The binder, a nanobody, covered a mostly helical patch on an SprT-like domain-containing protein, where two helices and their adjoining loops present a tryptophan, several alanines and some polar and charged side chains. All structures and binding outcomes described here were computed, and none was measured.

Target sequence: MLVTVRHQAQAILRAAGWDLRPCPIVWSPRMSRCAGLFVVEKDRRGVWHPEIRLSIPLLRRRDRAWPVQVCGCHCRTPEEVVRRILEHELIHYKLWAEGVDFGHTDRFRQLAWEAFQHSAITHGIGHEEP

Starting nanobody: QVQLVESGGGLVQAGGSLRLSCAASGYISGLKNMGWYRQAPGKERELVAGISVYSSRTYYADSVKGRFTISRDNAKNTVYLQMNSLKPEDTAVYYCAAIRIGYGITTYWGQGTQVTVSS

Here is the predicted structure of the unmutated complex.
Amino acid sequence: MLVTVRHQAQAILRAAGWDLRPCPIVWSPRMSRCAGLFVVEKDRRGVWHPEIRLSIPLLRRRDRAWPVQVCGCHCRTPEEVVRRILEHELIHYKLWAEGVDFGHTDRFRQLAWEAFQHSAITHGIGHEEP
Amino acid sequence: QVQLVESGGGLVQAGGSLRLSCAASGYISGLKNMGWYRQAPGKERELVAGISVYSSRTYYADSVKGRFTISRDNAKNTVYLQMNSLKPEDTAVYYCAAIRIGYGITTYWGQGTQVTVSS
């Protein structure tokens, strides 16, 4: 039985010891350029809302050749691909929650390696996020 | 609970090479990765290079890619940092680190070894 991406993200945060509230995660059917994206948008009341978006076209493909490199990790299943993308987007979330530059900074690269052993900050599938 | 002993630092002219070593002992079961961090005067400590204990995956900071090589001798629980084409901006105290993951991230640190690169 597949674990939902929300449950998977919660497990990732707990294993890393990051004391953060769950970040909303949505599957996007129109997102065809990037495999994952971390977005922060201000609502009409001035409150900032973080969100992780996952690409249906890129992450739920049935015709992919395996293995595939994602974040510098060899992935052999769609579930492994989704996990590596989630791990990457959750680093953006952690840095944003810390109130610092949440782009692909040296701090981002350091966290990606320390927590998840990602040897690259590029997704390796689709285009790189901005 | 984990002891890390560094060696190999020193003074070298720009363009030269040094090889750092770090031997791990104590309760080393379950370590996920080992690596090298550095801290220059007035700067924050930064990750320089890392190596996975369980795979061949490695990490290099952009500033050292192509010049530094990390390696591990599994039999000796020792990691090495080969530093070639050294530049004055590589001058720093270099720290060996080992990371364990479980209920958070725990980092074990060595004492540090000084690397000084002169013009």
């Amino acid at each position: 039985m597949l674990v939902t991406v929300r449950h998977q993200a919660q497990a990732i945060l707990r294993a890393a010891g990051w004391d953060l509230r769950p970040c909303p995660i949505v599957w996007s059917p129109r997102m065809s350029r990037c495999a994952g994206l971390f977005v922060v948008e201000k609502d009409r009341r001035g409150v900032w809302h973080p969100e992780i978006r996952l690409s249906i076209p890129l992450l739920r493909r049935r015709d992919r050749a395996w293995p595939v490199q994602v974040c510098g990790c060899h992935c052999r299943t769609p579930e492994e691909v989704v996990r590596r993308i989630l791990e990457h987007e959750l680093i953006h979330y952690k840095l944003w929650a810390e109130g610092v530059d949440f782009g692909h900074t040296d701090r981002f690269r350091q966290l990606a390696w320390e927590a998840f052993q990602h040897s690259a900050i590029t997704h390796g599938i689709g285009h790189e996020e901005p | 609970q984990v002891q890390l002993v560094e060696s190999g630092g020193g003074l070298v002219q720009a363009g030269g090479s040094l090889r750092l070593s770090c031997a791990a002992s104590g309760y080393i079961s379950g370590l996920k990765n080992m690596g090298w961090y550095r801290q220059a005067p007035g700067k924050e400590r930064e990750l320089v290079a890392g190596i996975s204990v369980y795979s061949s995956r490695t990490y290099y900071a952009d500033s050292v890619k192509g010049r530094f090589t990390i390696s591990r001798d599994n039999a000796k629980n020792t990691v090495y940092l080969q530093m070639n084409s050294l530049k004055p901006e590589d001058t720093a105290v270099y720290y060996c680190a080992a990371i364990r993951i479980g209920y958070g991230i725990t980092t074990y640190w060595g004492q540090g070894t000084q690397v000084t690169v002169s013009s």

Residues are numbered sequentially along each chain, not by an antibody scheme. Each step edited the nanobody and was compared with the reference, the best design up to that point, initially the starting sequence.

Step 1 was Asn33Met + Gly104Val. Asn33, in CDR1, lay against the target's Trp113, and Gly104, in CDR3, formed a backbone-to-backbone hydrogen bond with the target's Ala15. Predicted affinity fell sharply. The variant could not be placed reliably on the target; a branched side chain may have crowded the backbone contact, but either edit could have been responsible.

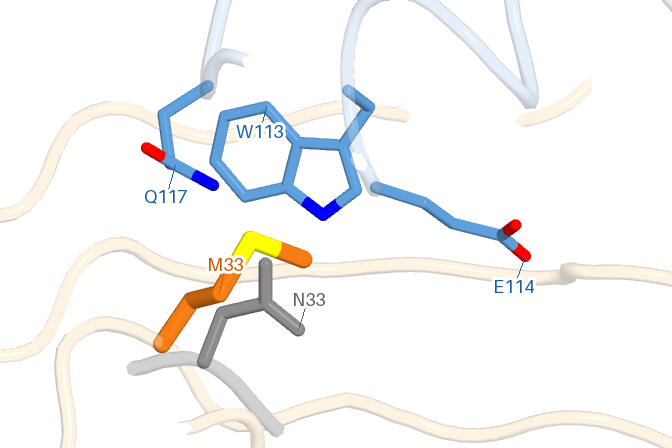
Asn33Met near the target's Trp113, Glu114 and Gln117, with the old side chain gray, the new one orange and target residues blue. The close-ups each come from a single predicted structure, whose polar contacts are dashed; only those that persist from model to model count as bonds in the text.

Step 2 combined Arg57Asn + Gly104Asn. Arg57, in CDR2, rested on the target's Cys73 and Trp113 and hydrogen-bonded to its Gln117 backbone, close to its like-charged Arg84; Gly104 bonded to the target's Ala15. The variant was predicted to bind far worse. No dependable arrangement emerged, although the recurrence of an edit at Gly104 cast suspicion on that position.

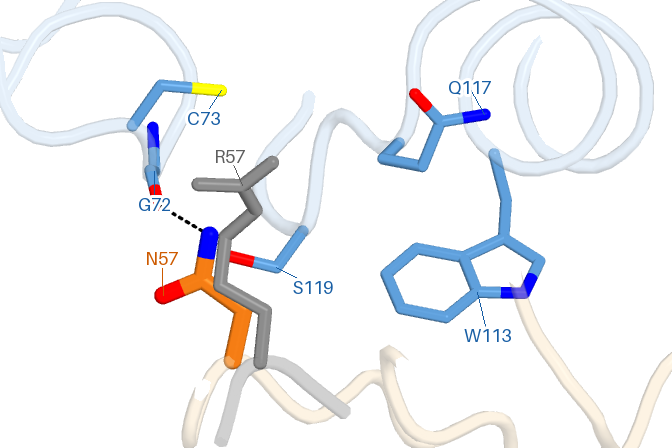
Arg57Asn beside the target's Gly72, Cys73, Trp113 and Gln117.

In step 3, Lys32Ala + Ile99His, CDR1's Lys32 had only grazed the target's Gln117, while CDR3's Ile99 had leaned on its Glu114. Predicted affinity rose, and both edits entered the reference. The new residues kept those contacts, and the binder's Asn33 gained a hydrogen bond to the Glu114 backbone. Histidine may suit an acidic neighbour, or the shorter residue 32 may have let CDR1 settle; the two effects were not separated.

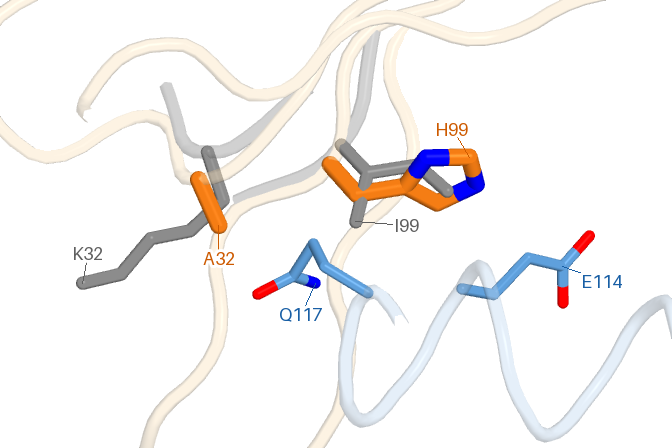
Ile99His and Lys32Ala with the target's Glu114 and Gln117.

Step 4, Tyr103Val + Gly104Ser, replaced a CDR3 tyrosine that brushed the target's Arg14 and Ala15, along with the glycine bonded to Ala15. The pair was expected to hurt badly. The complex could not be modelled with confidence. Glycine permits backbone angles that other residues disfavor, so even serine may have distorted the loop.

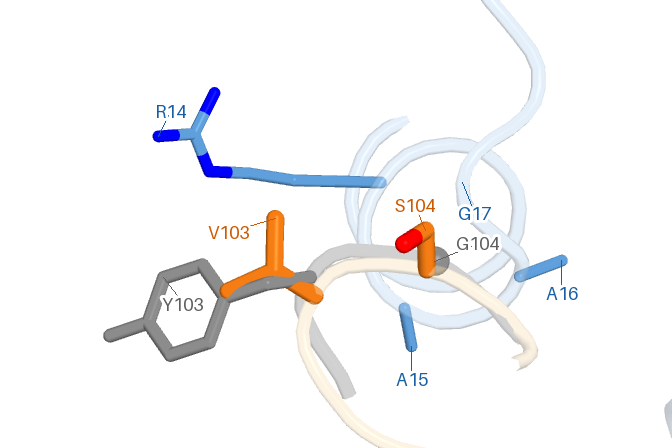
Tyr103Val and Gly104Ser alongside the target's Arg14, Ala15, Ala16 and Gly17.

Step 5 introduced Tyr59Arg + Ile105Ser. Tyr59, in CDR2, lay across the target's Arg109 and Trp113, and Ile105, in CDR3, covered its Ala16 and Ala115. Predicted affinity dropped steeply. No reliable placement was found, plausibly because both nonpolar contacts were surrendered and a positive charge was brought near Arg109.

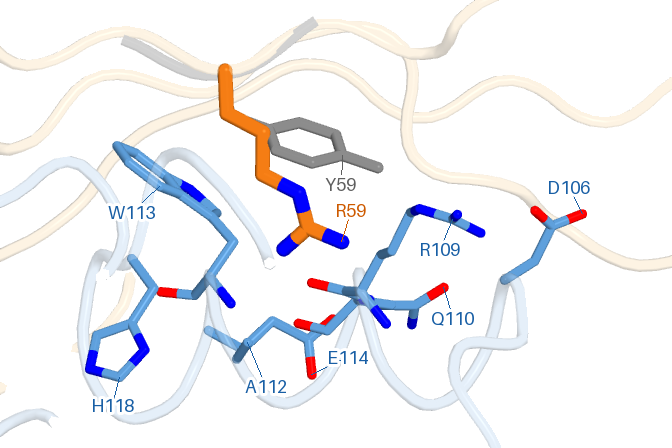
Tyr59Arg, overlaid on the earlier design's pose, near the target's Arg109, Gln110 and Trp113.

Step 6 was Tyr103Ile + Ile105Val, changing the tyrosine that skirted the target's Arg14 and Ala15 and the isoleucine spanning its Ala16 and Ala115. This design was predicted to bind much worse. Ile103 remained peripheral, Val105 reached only Ala115, and the binder's Asn33 lost its hydrogen bond. Valine was perhaps too short to bridge the alanines, though losing the tyrosine may also have mattered.

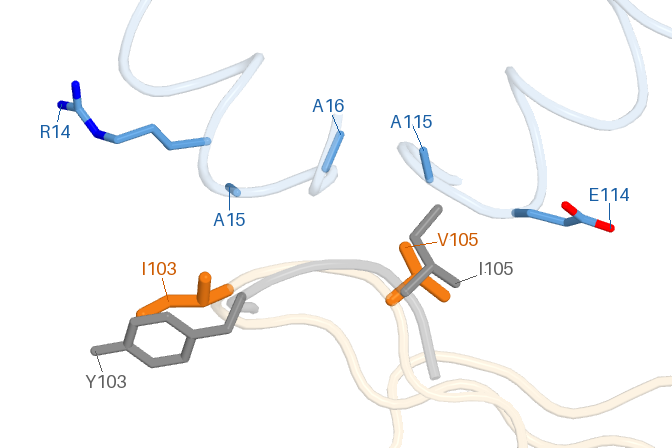
Ile105Val and Tyr103Ile with the target's Arg14, Ala15, Ala16 and Ala115.

Step 7 paired Thr58Ile + Gly104Arg. CDR2's Thr58 had marginal contact with the target's Trp113 and Ser119, and Gly104 held the backbone bond to its Ala15. A large fall in predicted affinity followed. Ile58 stayed marginal, and Arg104 merely skimmed the target's Ala15 and Gly17, without the bond. The binder's Leu47 gained a backbone hydrogen bond to the target's Gln110, but Asn33 lost its bond and His99 its contact with Glu114, suggesting that the whole nanobody had shifted.

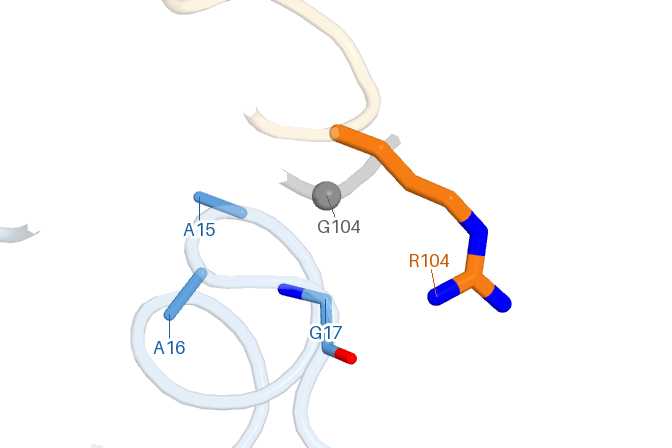
Gly104Arg next to the target's Ala15, Ala16 and Gly17.

Step 8 tested Arg57Met + Tyr103Trp. Arg57 touched the target's Cys73, Trp113 and Gln117 and bonded to the Gln117 backbone; Tyr103 lay at the fringe by its Arg14 and Ala15. The edits were expected to hurt considerably. Trp103 settled against Arg14, but Met57 retained only Cys73, and the binder's Asn33 lost its bond. Removing the charge near the target's Arg84 apparently did not compensate for a side chain unable to donate a hydrogen bond.

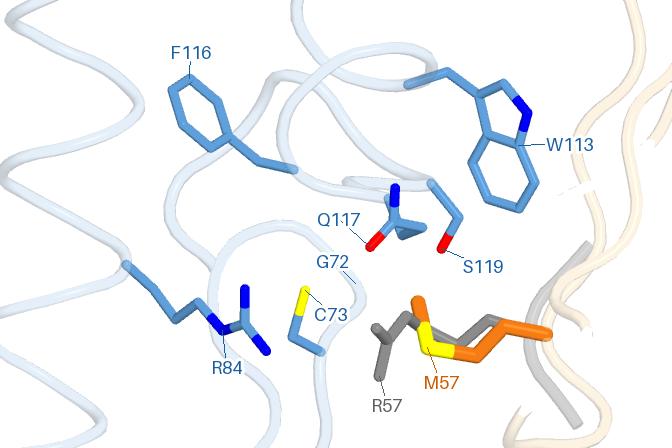
Arg57Met among the target's Cys73, Arg84, Trp113 and Gln117.

In step 9, Asn33Leu + Gly50Ile, Asn33 had been bonded to the target's Glu114 backbone, and CDR2's Gly50 had lightly touched its Trp113. The variant was predicted to bind far worse. Its position on the target was unresolved. Leucine, like methionine earlier, lacks asparagine's polar amide, and isoleucine may have filled space needed by Trp113.

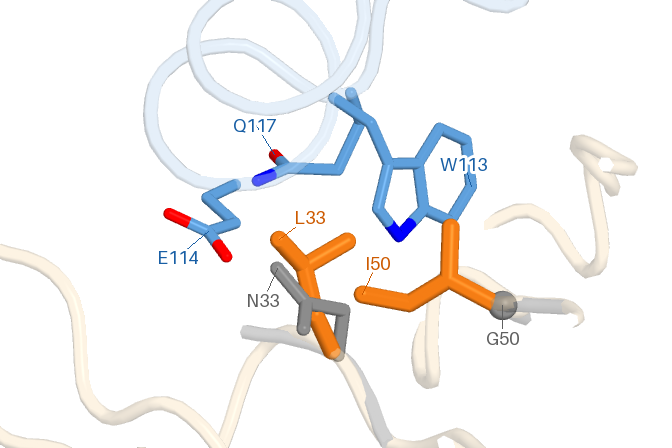
Asn33Leu and Gly50Ile, overlaid on the earlier design's pose, with the target's Trp113, Glu114 and Gln117.

Step 10, Thr58Arg + Ile105Phe, altered the threonine loosely adjoining the target's Trp113 and Ser119 and the isoleucine over its Ala16 and Ala115. Predicted affinity fell. Arg58 stayed at the margin, while Phe105 left the alanines for the target's Glu114. The binder's Asn33 gained contact with the target's Gln117, but Gly104 lost its bond to Ala15, as though the ring had displaced the loop.

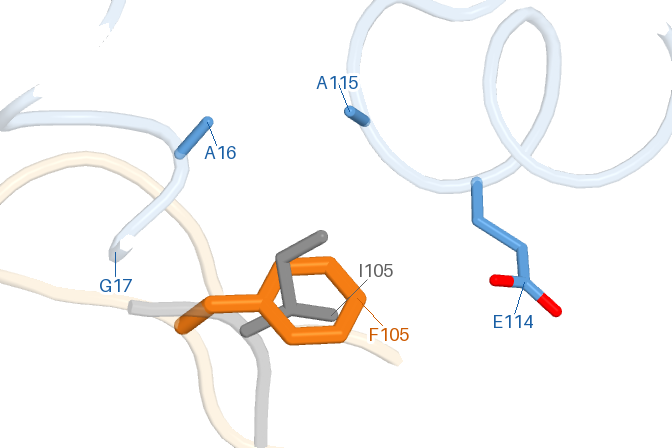
Ile105Phe near the target's Ala16, Glu114 and Ala115.

Step 11 was Ile51Val + Ile101Phe. Ile51, in CDR2, scarcely met the target's Trp113, whereas Ile101, in CDR3, sat against its Ala115. Binding was predicted to be much worse. No trustworthy complex was obtained; phenylalanine may have been too bulky, or valine may have loosened the nanobody's core.

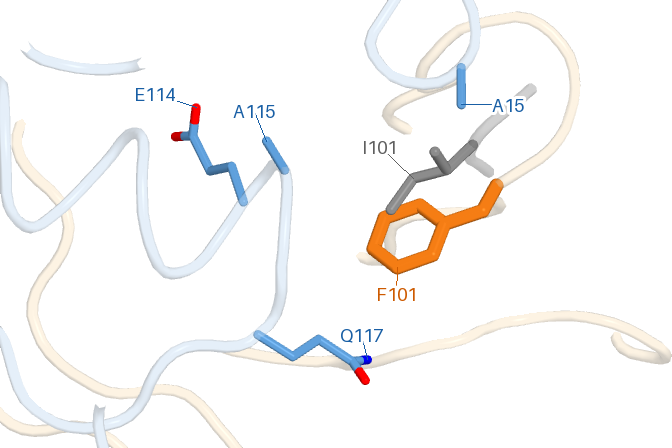
Ile101Phe beside the target's Ala15, Glu114 and Ala115.

Step 12 applied Tyr59Asp + Gly104Leu to the tyrosine on the target's Arg109 and Trp113 and the glycine bonded to its Ala15. Predicted affinity again fell sharply. The variant had no well-defined placement. Aspartate could in principle pair with Arg109, but like arginine it lacks the aromatic ring, and the glycine edit alone might explain the loss.

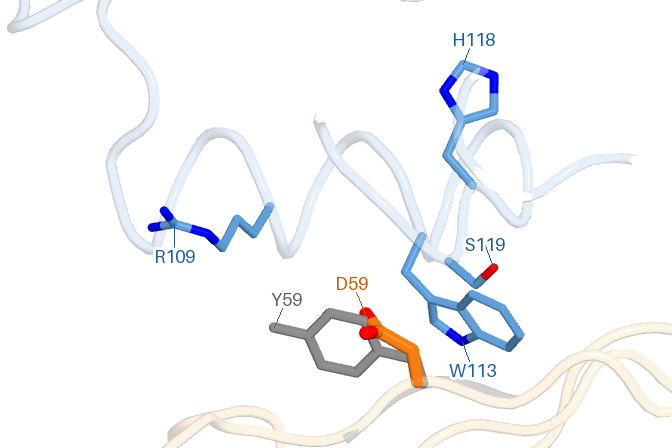
Tyr59Asp, overlaid on the earlier design's pose, near the target's Arg109 and Trp113.

Step 13 made Ser52Ala + Arg57Asn, both in CDR2. Ser52 had faint contact with the target's Trp113 and Gln117; Arg57 bonded to the Gln117 backbone and touched Cys73 and Trp113, near the target's Arg84. The variant was predicted to bind better and became the reference. Ala52 nestled against Gln117, and Asn57 kept the Trp113 contact while bonding to the target's backbone at both Gly72 and Gln117. A neutral amide probably preserved hydrogen bonding while relieving repulsion, though Ala52 may have contributed. This also pointed to Gly104Asn as the likelier liability in step 2.

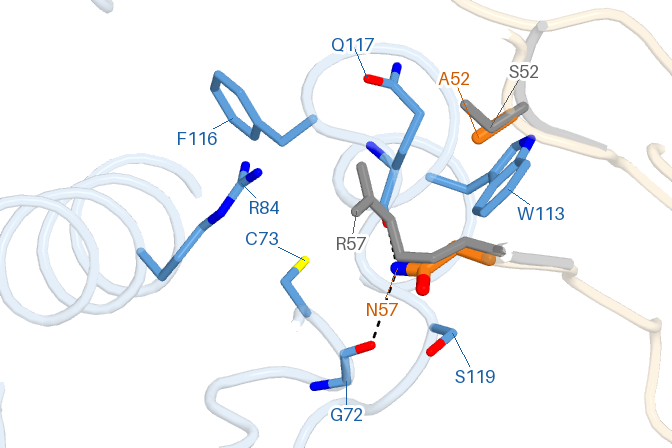
Arg57Asn and Ser52Ala with the target's Gly72, Arg84, Trp113 and Gln117.

In step 14, His99Ile + Ile105Leu, His99 had lain against the target's Glu114 and Ile105 against its Ala16 and Ala115. Predicted affinity was essentially unchanged, and the reference was retained. Ile99 still met Glu114, and Leu105 covered both alanines as well as Glu114. The binder's Ile101 gained contact with Ala115, while its Gly102 lost a backbone bond to the target's Ala15. These changes may have cancelled, and histidine did not appear essential.

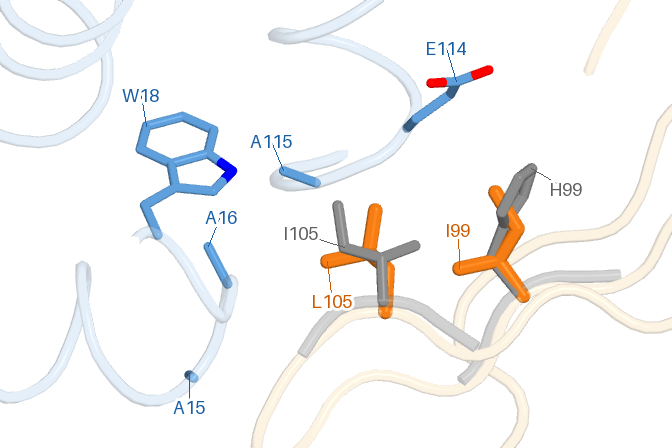
Ile105Leu and His99Ile near the target's Ala16, Glu114 and Ala115.

Step 15 was Thr58Ile + His99Tyr. Thr58 lay at the edge of the target's Trp113 and Ser119, and His99 against its Glu114. The combination was expected to hurt greatly. Tyr99 added a hydrogen bond to Glu114, and the binder's Asn33 and Ile101 gained contact with the target's Gln117 and Ala115 respectively, but Asn33 lost its bond to the Glu114 backbone. The larger ring may have displaced it. However, Ile58, still peripheral, was also present in step 7, and the contacts did not fully explain so large a loss.

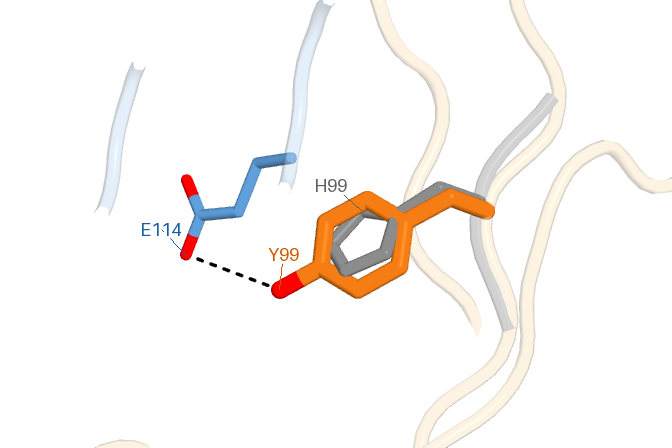
His99Tyr beside the target's Glu114.

The best design overall came from step 13 and carried Lys32Ala + Ser52Ala + Arg57Asn + Ile99His. It was predicted to bind far better than the starting nanobody, with moderate confidence in the modelled interface.

Final nanobody: QVQLVESGGGLVQAGGSLRLSCAASGYISGLANMGWYRQAPGKERELVAGIAVYSSNTYYADSVKGRFTISRDNAKNTVYLQMNSLKPEDTAVYYCAAHRIGYGITTYWGQGTQVTVSS

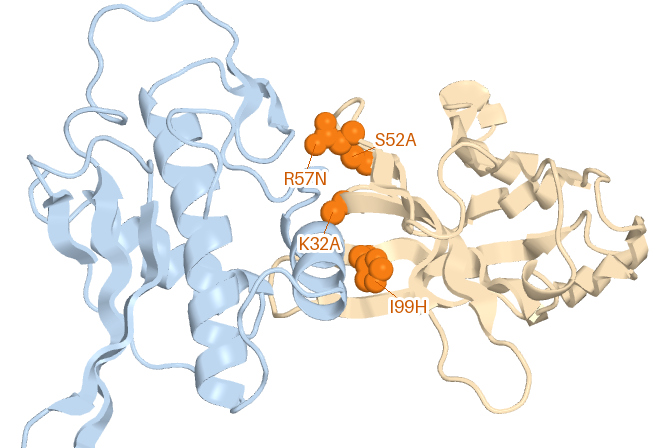
The whole final complex, with the target pale blue, the binder pale orange and side chains differing from the start shown as orange spheres.

The predictions favored surrounding the target's Trp113 with the binder's Asn33, Leu47, Asn57 and aromatic Tyr59. They favored neutral amides at binder positions 33 and 57 to bond with the target's backbone at Glu114, Gly72 and Gln117, with a small alanine at 52 against Gln117. The target's Glu114 took a hydrogen bond from the framework's Tyr37 and accepted histidine or isoleucine at binder position 99. Its Ala15, Ala16 and Ala115 suited a close-fitting CDR3, with glycines at 102 and 104 for backbone bonding, isoleucine at 101, and isoleucine or leucine at 105.

Because edits always came in pairs, the cautions are inferences. The predictions disfavored any tested replacement of the binder's Gly104 or Tyr103, nonpolar residues at 33 or 57, charges at 59, shorter residues at 105, and added bulk at 50, 58, 101 or 105, as well as tyrosine at 99.